The target is bL21, a protein of the large subunit of the bacterial ribosome. The site consists of β-strands and their adjoining loops, where charged side chains lie beside hydrophobic ones.

Target sequence: MYAIIKTGGKQYRVEENAIIEIEQLSAGKGDEVRLDVMLLGTDEGVKIGTPLVQGAQVIGKVLDHFRGEKINGFTYKSKKNIQRHFGHRQSLSRVKIEKIEVGK

The binder is a 125-residue nanobody that meets this site mainly through its CDR1 and CDR3 loops.

Starting sequence: DVQLVESGGGLVQAGGSLRLSCAASGFTFSNFDMYWGRQAPGKGREWVSGIDSDGDDTAYASSVKGRFTISRDNAKNTLYLQMNNLKPEDTALYYCAKKVFYITVGGTEREVIYWGQGTQVTVSS

Folding the sequences together gives this model.
Amino acid sequence: MYAIIKTGGKQYRVEENAIIEIEQLSAGKGDEVRLDVMLLGTDEGVKIGTPLVQGAQVIGKVLDHFRGEKINGFTYKSKKNIQRHFGHRQSLSRVKIEKIEVGK
Amino acid sequence: DVQLVESGGGLVQAGGSLRLSCAASGFTFSNFDMYWGRQAPGKGREWVSGIDSDGDDTAYASSVKGRFTISRDNAKNTLYLQMNNLKPEDTALYYCAKKVFYITVGGTEREVIYWGQGTQVTVSS
């Protein structure tokens, strides 16, 4: 069984026990997060949300927060924009998927 | 559903001790950090102590540090607060707590704190 979730403007396909790296959450290390489900894939078929699958949630645990690699590929428009990107790193949260809940 | 049930409160003389318990259910207790809070009469709830999922990291409000000890028994799904050298200002309704953050598809984060019904601690002078 898998779910499609969306956070930080990106979609993630997740299964139980997966570890994902997503846009940093305000949740602290060790706290529970619950994410809405856009699509639920099971052996019985695919349930597509409009936009959410009602009664479904992805339950995760925040493992840590970290800064990723520097982001390259910004379109430079001025020298001031270049200076703004020096030292910039994407802030991320590492989340372990504990359970995909279906129902109620 | 997350359920938290506190017990062990009571009336105690200043300088005395109490041990609070919190029975947890409806989630995998051993996976998550847990907290104690309290609410004195006519005041808002305040954080008292926190403990990480395996019990190795603890933190305390400055007003209770050195007098209170948080602990957990993951095999029994139970959180504890040992309170020593109690003072009248410790009089409050004591709650165990669990934090859950709900994240919508739109990116809104909503913090929800689950509290139990609380256990009353009254410290007489």

All structures and effects on binding described here are computational predictions, not measurements. Residues are numbered sequentially along each chain, without an antibody numbering scheme. Each variant is made from, and compared with, the current lead, which is the best design up to that point.

## Variant 1: V105R

Relative to the starting design, V105R is predicted to weaken the association with the target greatly. V105, in CDR3, rests against target K6, M38 and L52 and makes a backbone hydrogen bond to target D36. With arginine, the binder cannot be placed reliably, probably because a long, charged side chain suits this largely hydrophobic patch poorly. Valine stays.

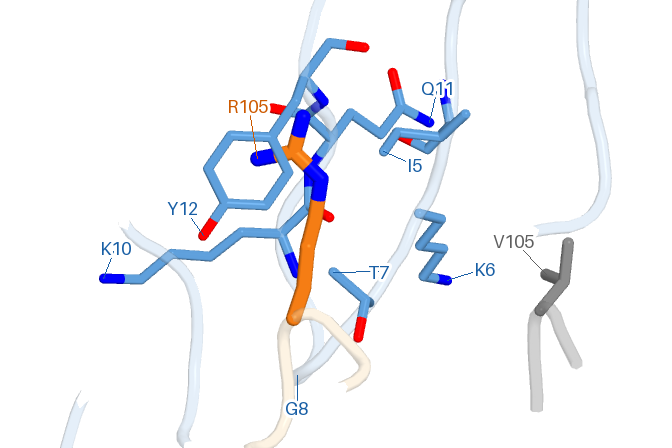
V105R is laid onto the earlier design's pose, with the old side chain in gray, the new one in orange and target residues, including K6, T7 and K10, in blue. Here and below, any dashes link polar atoms that lie close in one sampled model; a bond that most other predictions lack is treated as absent in the text.

## Variant 2: Y35H

With Y35H, predicted binding stays about where it was. Y35, in CDR1, hydrogen-bonds to target D31, whereas the shorter histidine only grazes that residue. The bond therefore seems to contribute little, and the current lead keeps its tyrosine.

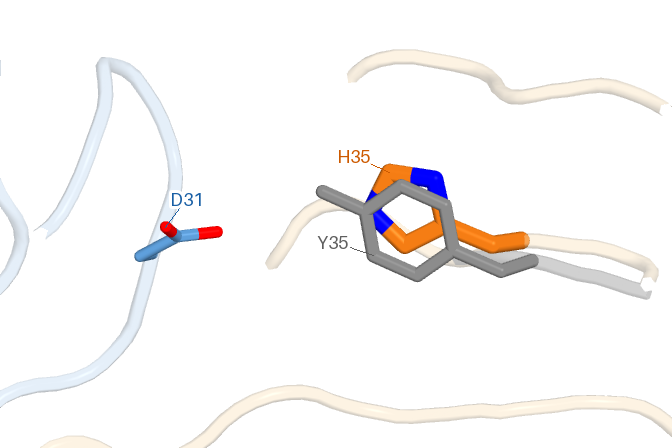
Y35H is shown beside target D31.

## Variant 3: Y102N

Y102N sharply weakens computed binding to the target. The ring of Y102, in CDR3, lies against target R34, and the asparagine variant has no dependable binding geometry. A short polar side chain may offer too little surface to cover the long arginine. Tyrosine is retained.

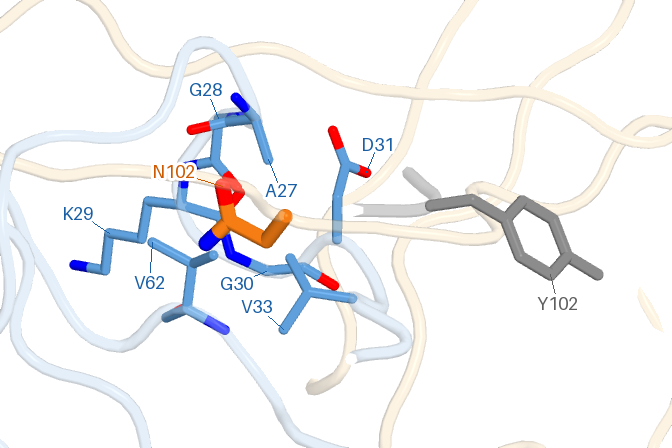
Y102N is overlaid on the earlier pose, with target A27, K29, D31 and V33 among the residues drawn.

## Variant 4: K99V

K99V gives what is expected to be a much poorer binder than the current lead. K99, in CDR3, leans on target D31, and with valine the modelled complex becomes uncertain. Losing a positive charge near an acidic residue may matter, although this contact alone hardly explains so large an effect. Lysine stays.

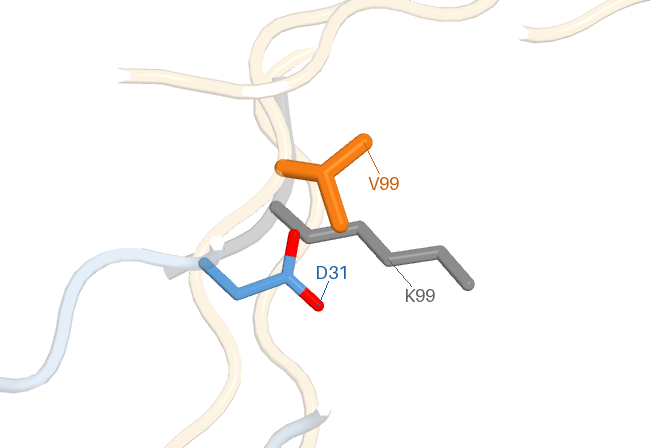
K99V is superimposed on the earlier pose next to target D31.

## Variant 5: N31L

The mutation is N31L, and the binder's predicted hold on the target becomes tighter. N31, in CDR1, makes a backbone hydrogen bond to target K61 and also hydrogen-bonds to target E98. Leucine keeps the backbone bond and lies against E98 instead. An exposed hydrogen bond competes with water, so nonpolar contact with the glutamate's carbon chain may be worth more. N31L is carried forward.

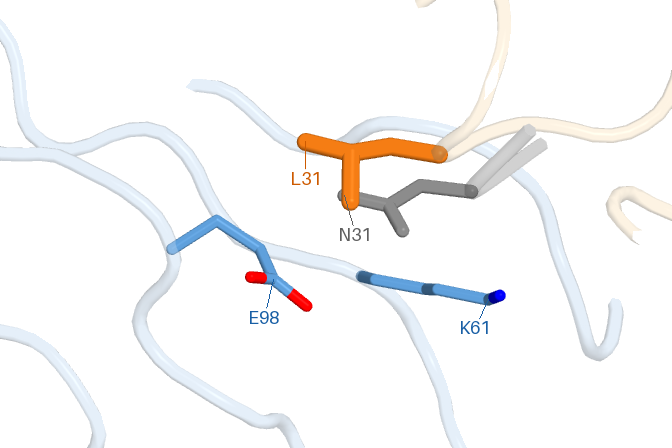
N31L is shown with target K61 and E98.

## Variant 6: S53G

After S53G, the modelled interface is plausibly as stable as before. S53, in CDR2, hydrogen-bonds to target K61, while glycine makes no lasting contact. This polar interaction appears dispensable, but removing it brings no gain, and serine remains.

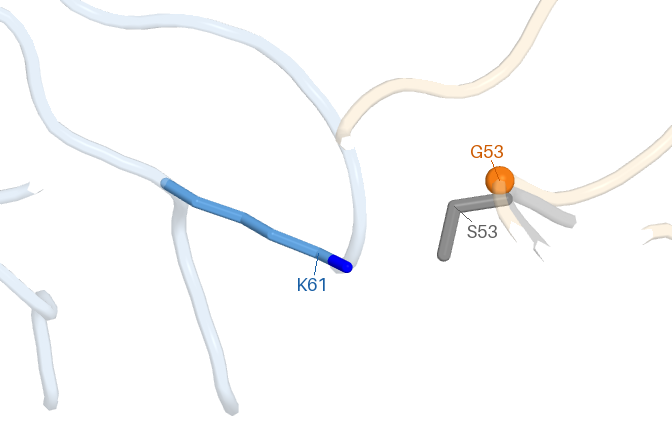
S53G is shown near target K61.

## Variant 7: F32R

Compared with the current lead, F32R greatly weakens the predicted association. F32, in CDR1, sits against target E32 and K61. Arginine forms salt bridges with target E32 and E98, but gives up K61. Binder L31 also loses target E98, binder D33 loses its backbone bond to target G30, and binder K99 loses target D31. The new charge pairs apparently cannot repay the disturbance around them, so phenylalanine stays.

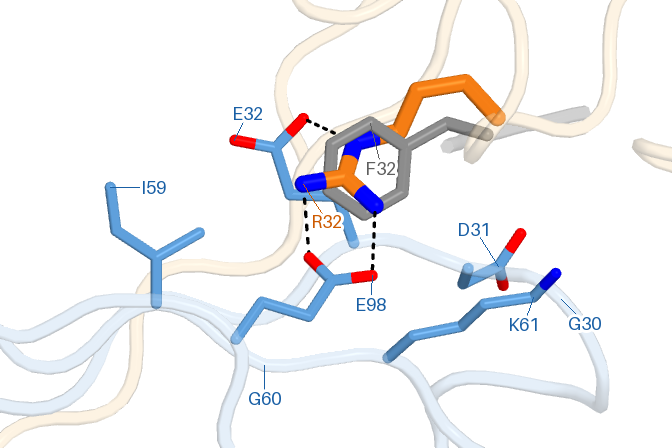
F32R is shown among target residues including G30, E32, K61 and E98.

## Variant 8: I103K

With I103K, computed binding drops steeply. I103, in CDR3, nestles among target L25, V33 and L35 while its backbone pairs with that of target R34. The lysine variant finds no convincing placement, presumably because burying a charge in this hydrophobic cluster is costly. Isoleucine is kept.

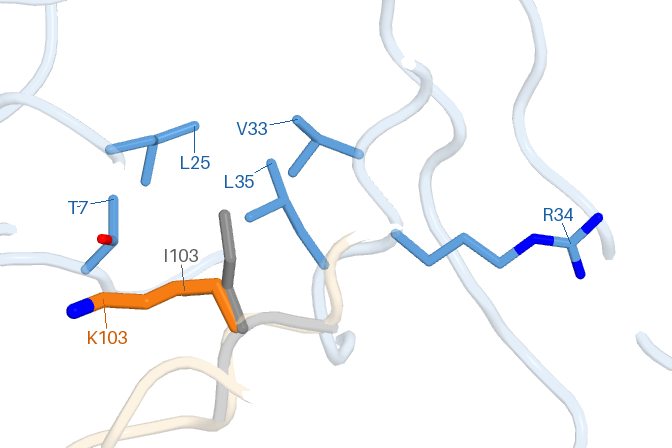
I103K is shown with target T7, L25, V33, R34 and L35.

## Variant 9: E109D

E109D is predicted to strengthen binding to the target. E109, in CDR3, touches target L25 and S26 and hydrogen-bonds to S26 and to the backbone of S26 and A27. The shorter aspartate makes no persistent contact.

Elsewhere, binder K98, F101 and I103 gain packing against target E32, L25 and T7, respectively, while binder F101 loses target D31 and binder V105 loses target K6. Withdrawing the glutamate may let the rest of CDR3 settle more favorably. E109D joins the current lead.

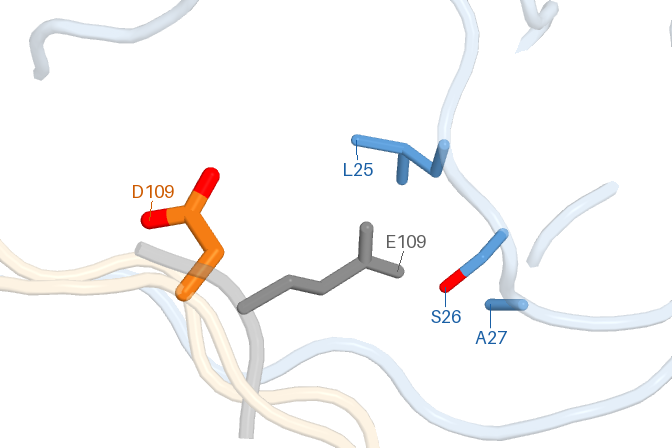
E109D is shown with target L25, S26 and A27.

## Variant 10: F32N

A binder carrying F32N is expected to be far poorer than the current lead. The mutation removes the ring that lies against target E32 and K61, and no well-defined complex emerges. Together with F32R, this suggests that the position needs nonpolar bulk. The mutation is not kept.

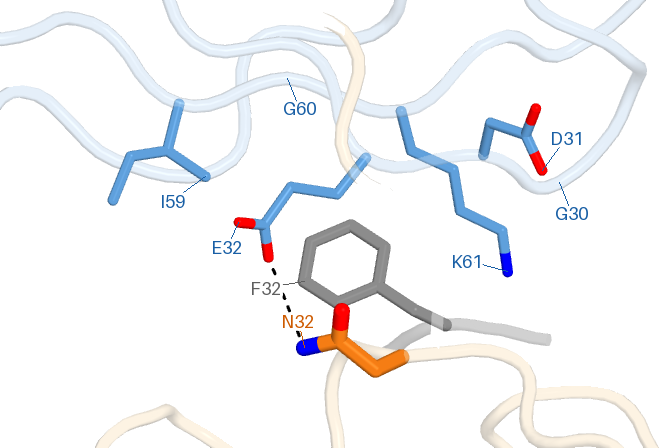
F32N is shown with target residues including E32, I59 and K61.

## Variant 11: F32H/V100R

The mutations are F32H/V100R, and the computed hold on the target is much looser. In the current lead, F32 contacts target E32 and K61, and V100, in CDR3, contacts target E32 and R34. The variant's position on the target is uncertain. Histidine is more polar than phenylalanine, and the new arginine could be repelled by target R34, but their effects cannot be separated. Neither is retained.

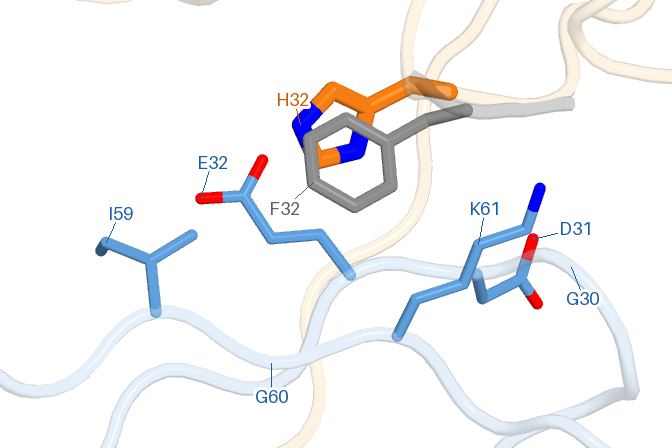
F32H is laid onto the earlier pose near target E32, I59 and K61.

## Variant 12: G26Q/F32H

After G26Q/F32H, the interface is predicted to be far less stable. G26, in CDR1, only brushes target R34, whereas F32 rests on target E32 and K61. Again no reliable arrangement is found. F32H is the likelier cause because it is shared with the preceding variant, though it has not been tested alone. Both mutations are dropped.

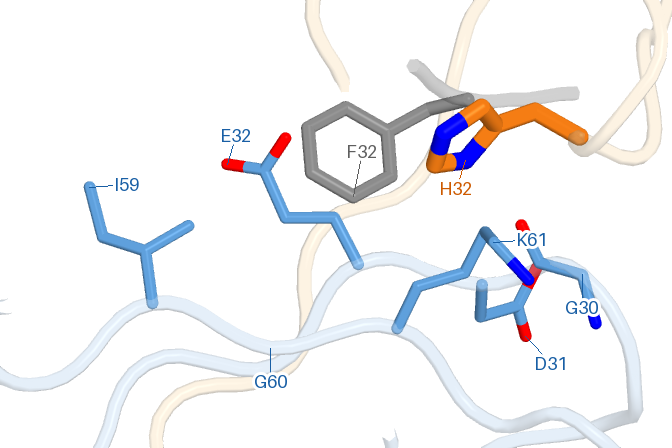
F32H is shown with target residues including G30, E32 and K61.

## Variant 13: F101L/V105L

Relative to the current lead, F101L/V105L strengthens the modelled association. Both positions lie in CDR3. L101 preserves the phenylalanine's contacts with target L25 and A27 and its backbone pairing with target E32 and R34. L105 keeps the valine's contacts with target D36, M38 and L52 and also reaches target P51. Fuller coverage of that patch may help, but neither mutation can be credited alone. Both are carried forward.

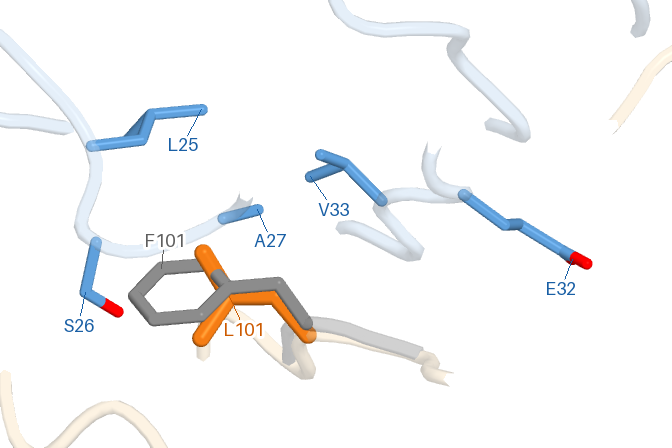
F101L is shown with target L25, S26, A27, E32 and V33.

## Variant 14: F32G/D33S

With F32G/D33S, predicted binding falls a long way. F32 now contacts target D31, E32 and K61, whereas glycine merely skims target G30. Next to it in CDR1, S33 keeps the aspartate's backbone pairing with target G30 and adds a hydrogen bond to that backbone. Binder L31, however, loses its bond to target K61. Removal of the ring probably dominates, given the earlier substitutions of F32, although the serine's effect is not isolated. The current lead stands.

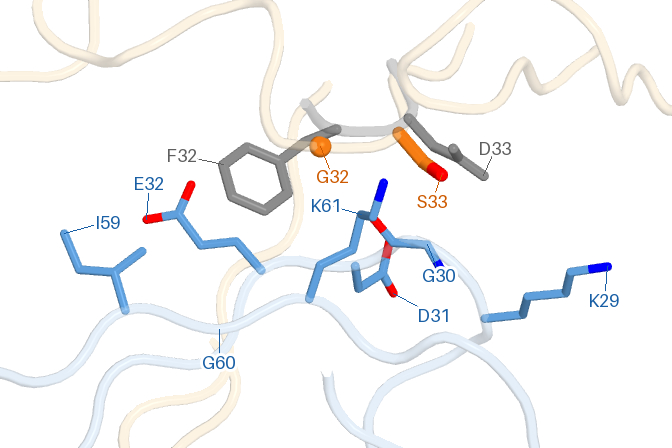
F32G and D33S are shown with target residues including G30, D31, E32 and K61.

## Variant 15: I103D

I103D severely weakens computed binding. The isoleucine contacts target T7, L25, V33 and L35 and pairs with the backbone of target R34 and D36. Aspartate hydrogen-bonds to T7 and retains L35 and R34, but loses L25, V33 and D36. Binder L105 gains target K6 but loses its bond to target D36, and binder F32 loses target D31. Charge of either sign thus seems unsuited to this cluster, and isoleucine stays.

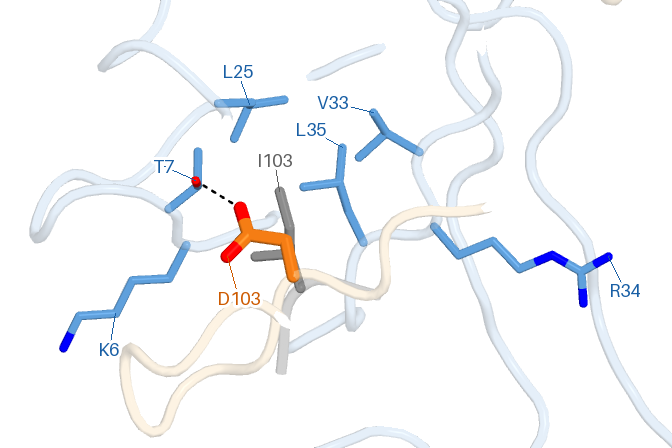
I103D is shown with target residues including T7, L25, V33 and L35.

## Variant 16: F32N/L105A

F32N/L105A yields a binder predicted to be much poorer than the current lead. F32 meets target D31, E32 and K61, and L105 covers target D36, M38, P51 and L52. With both shortened, the binder has no trustworthy placement. F32N is already very damaging alone, so the result says little about alanine. Neither mutation is kept.

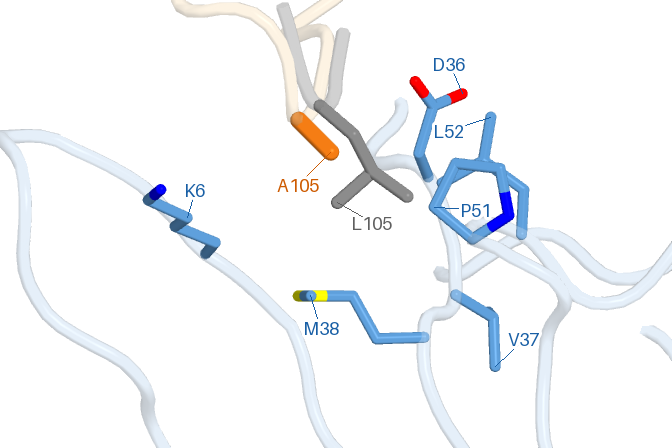
L105A is shown with target residues including D36, M38, P51 and L52.

## Variant 17: D33N

The mutation is D33N, and the modelled hold on the target tightens. Binder D33 pairs with the backbone of target G30 but puts a negative charge close to target D31. Asparagine keeps the G30 contacts, touches and hydrogen-bonds to D31, and bonds to the backbone of target K29. Binder Y35 also gains packing against target D31. A neutral amide of similar size apparently turns repulsion into attraction. D33N is carried forward.

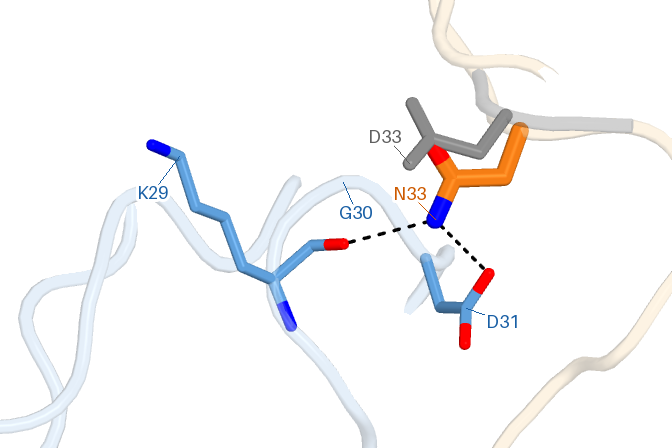
D33N is shown with target K29, G30 and D31.

## Variant 18: Y102R

After Y102R, the predicted interface is about as stable as before. The tyrosine's contact with target R34 gives way to a positive charge near that same arginine, so the contacts do not explain the tolerance. In light of Y102N, a large side chain with a flat end group may matter more here than charge. Tyrosine remains.

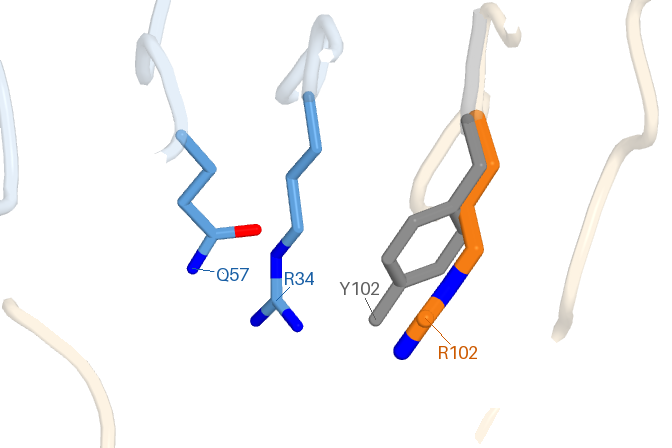
Y102R is shown with target R34 and Q57.

## The resulting design

The best design overall carries N31L/D33N/F101L/V105L/E109D. It is predicted to bind far better than the starting design, and its interface is modelled with confidence.

Final sequence: DVQLVESGGGLVQAGGSLRLSCAASGFTFSLFNMYWGRQAPGKGREWVSGIDSDGDDTAYASSVKGRFTISRDNAKNTLYLQMNNLKPEDTALYYCAKKVLYITLGGTDREVIYWGQGTQVTVSS

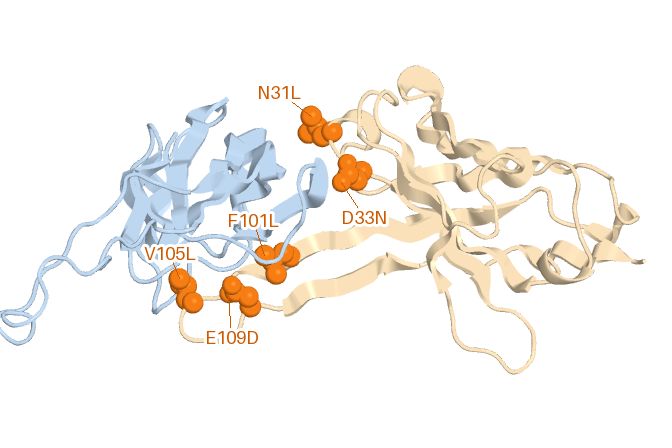
The whole final complex is shown with the target in pale blue, the binder in pale orange and the side chains that differ from the start as orange spheres.

## What the target asks of a binder

The predictions favor a CDR3 whose backbone bonds to target E32, R34 and D36 through binder positions 101, 103 and 105, with hydrophobic side chains at each. Isoleucine at 103 fits the cluster of target L25, V33 and L35. Leucines at 101 and 105, favored as a pair, cover target L25 and A27 and target M38 and L52, respectively. Elsewhere in CDR3, the predictions prefer lysine to valine at 99, a large residue such as tyrosine or arginine at 102, and aspartate to glutamate at 109.

In CDR1, they favor phenylalanine at 32 against target E32 and K61, flanked by leucine at 31 and a neutral, hydrogen-bonding asparagine at 33. The hydrogen bonds from binder Y35 and S53 appear to matter little.

The changes to avoid, according to these predictions, are a charge at binder position 103, arginine at 105, a short polar residue at 102, a polar or charged replacement for F32, and an acid at 33 facing target D31. Added salt bridges or hydrogen bonds are not expected to help when they cost nonpolar packing and backbone pairing.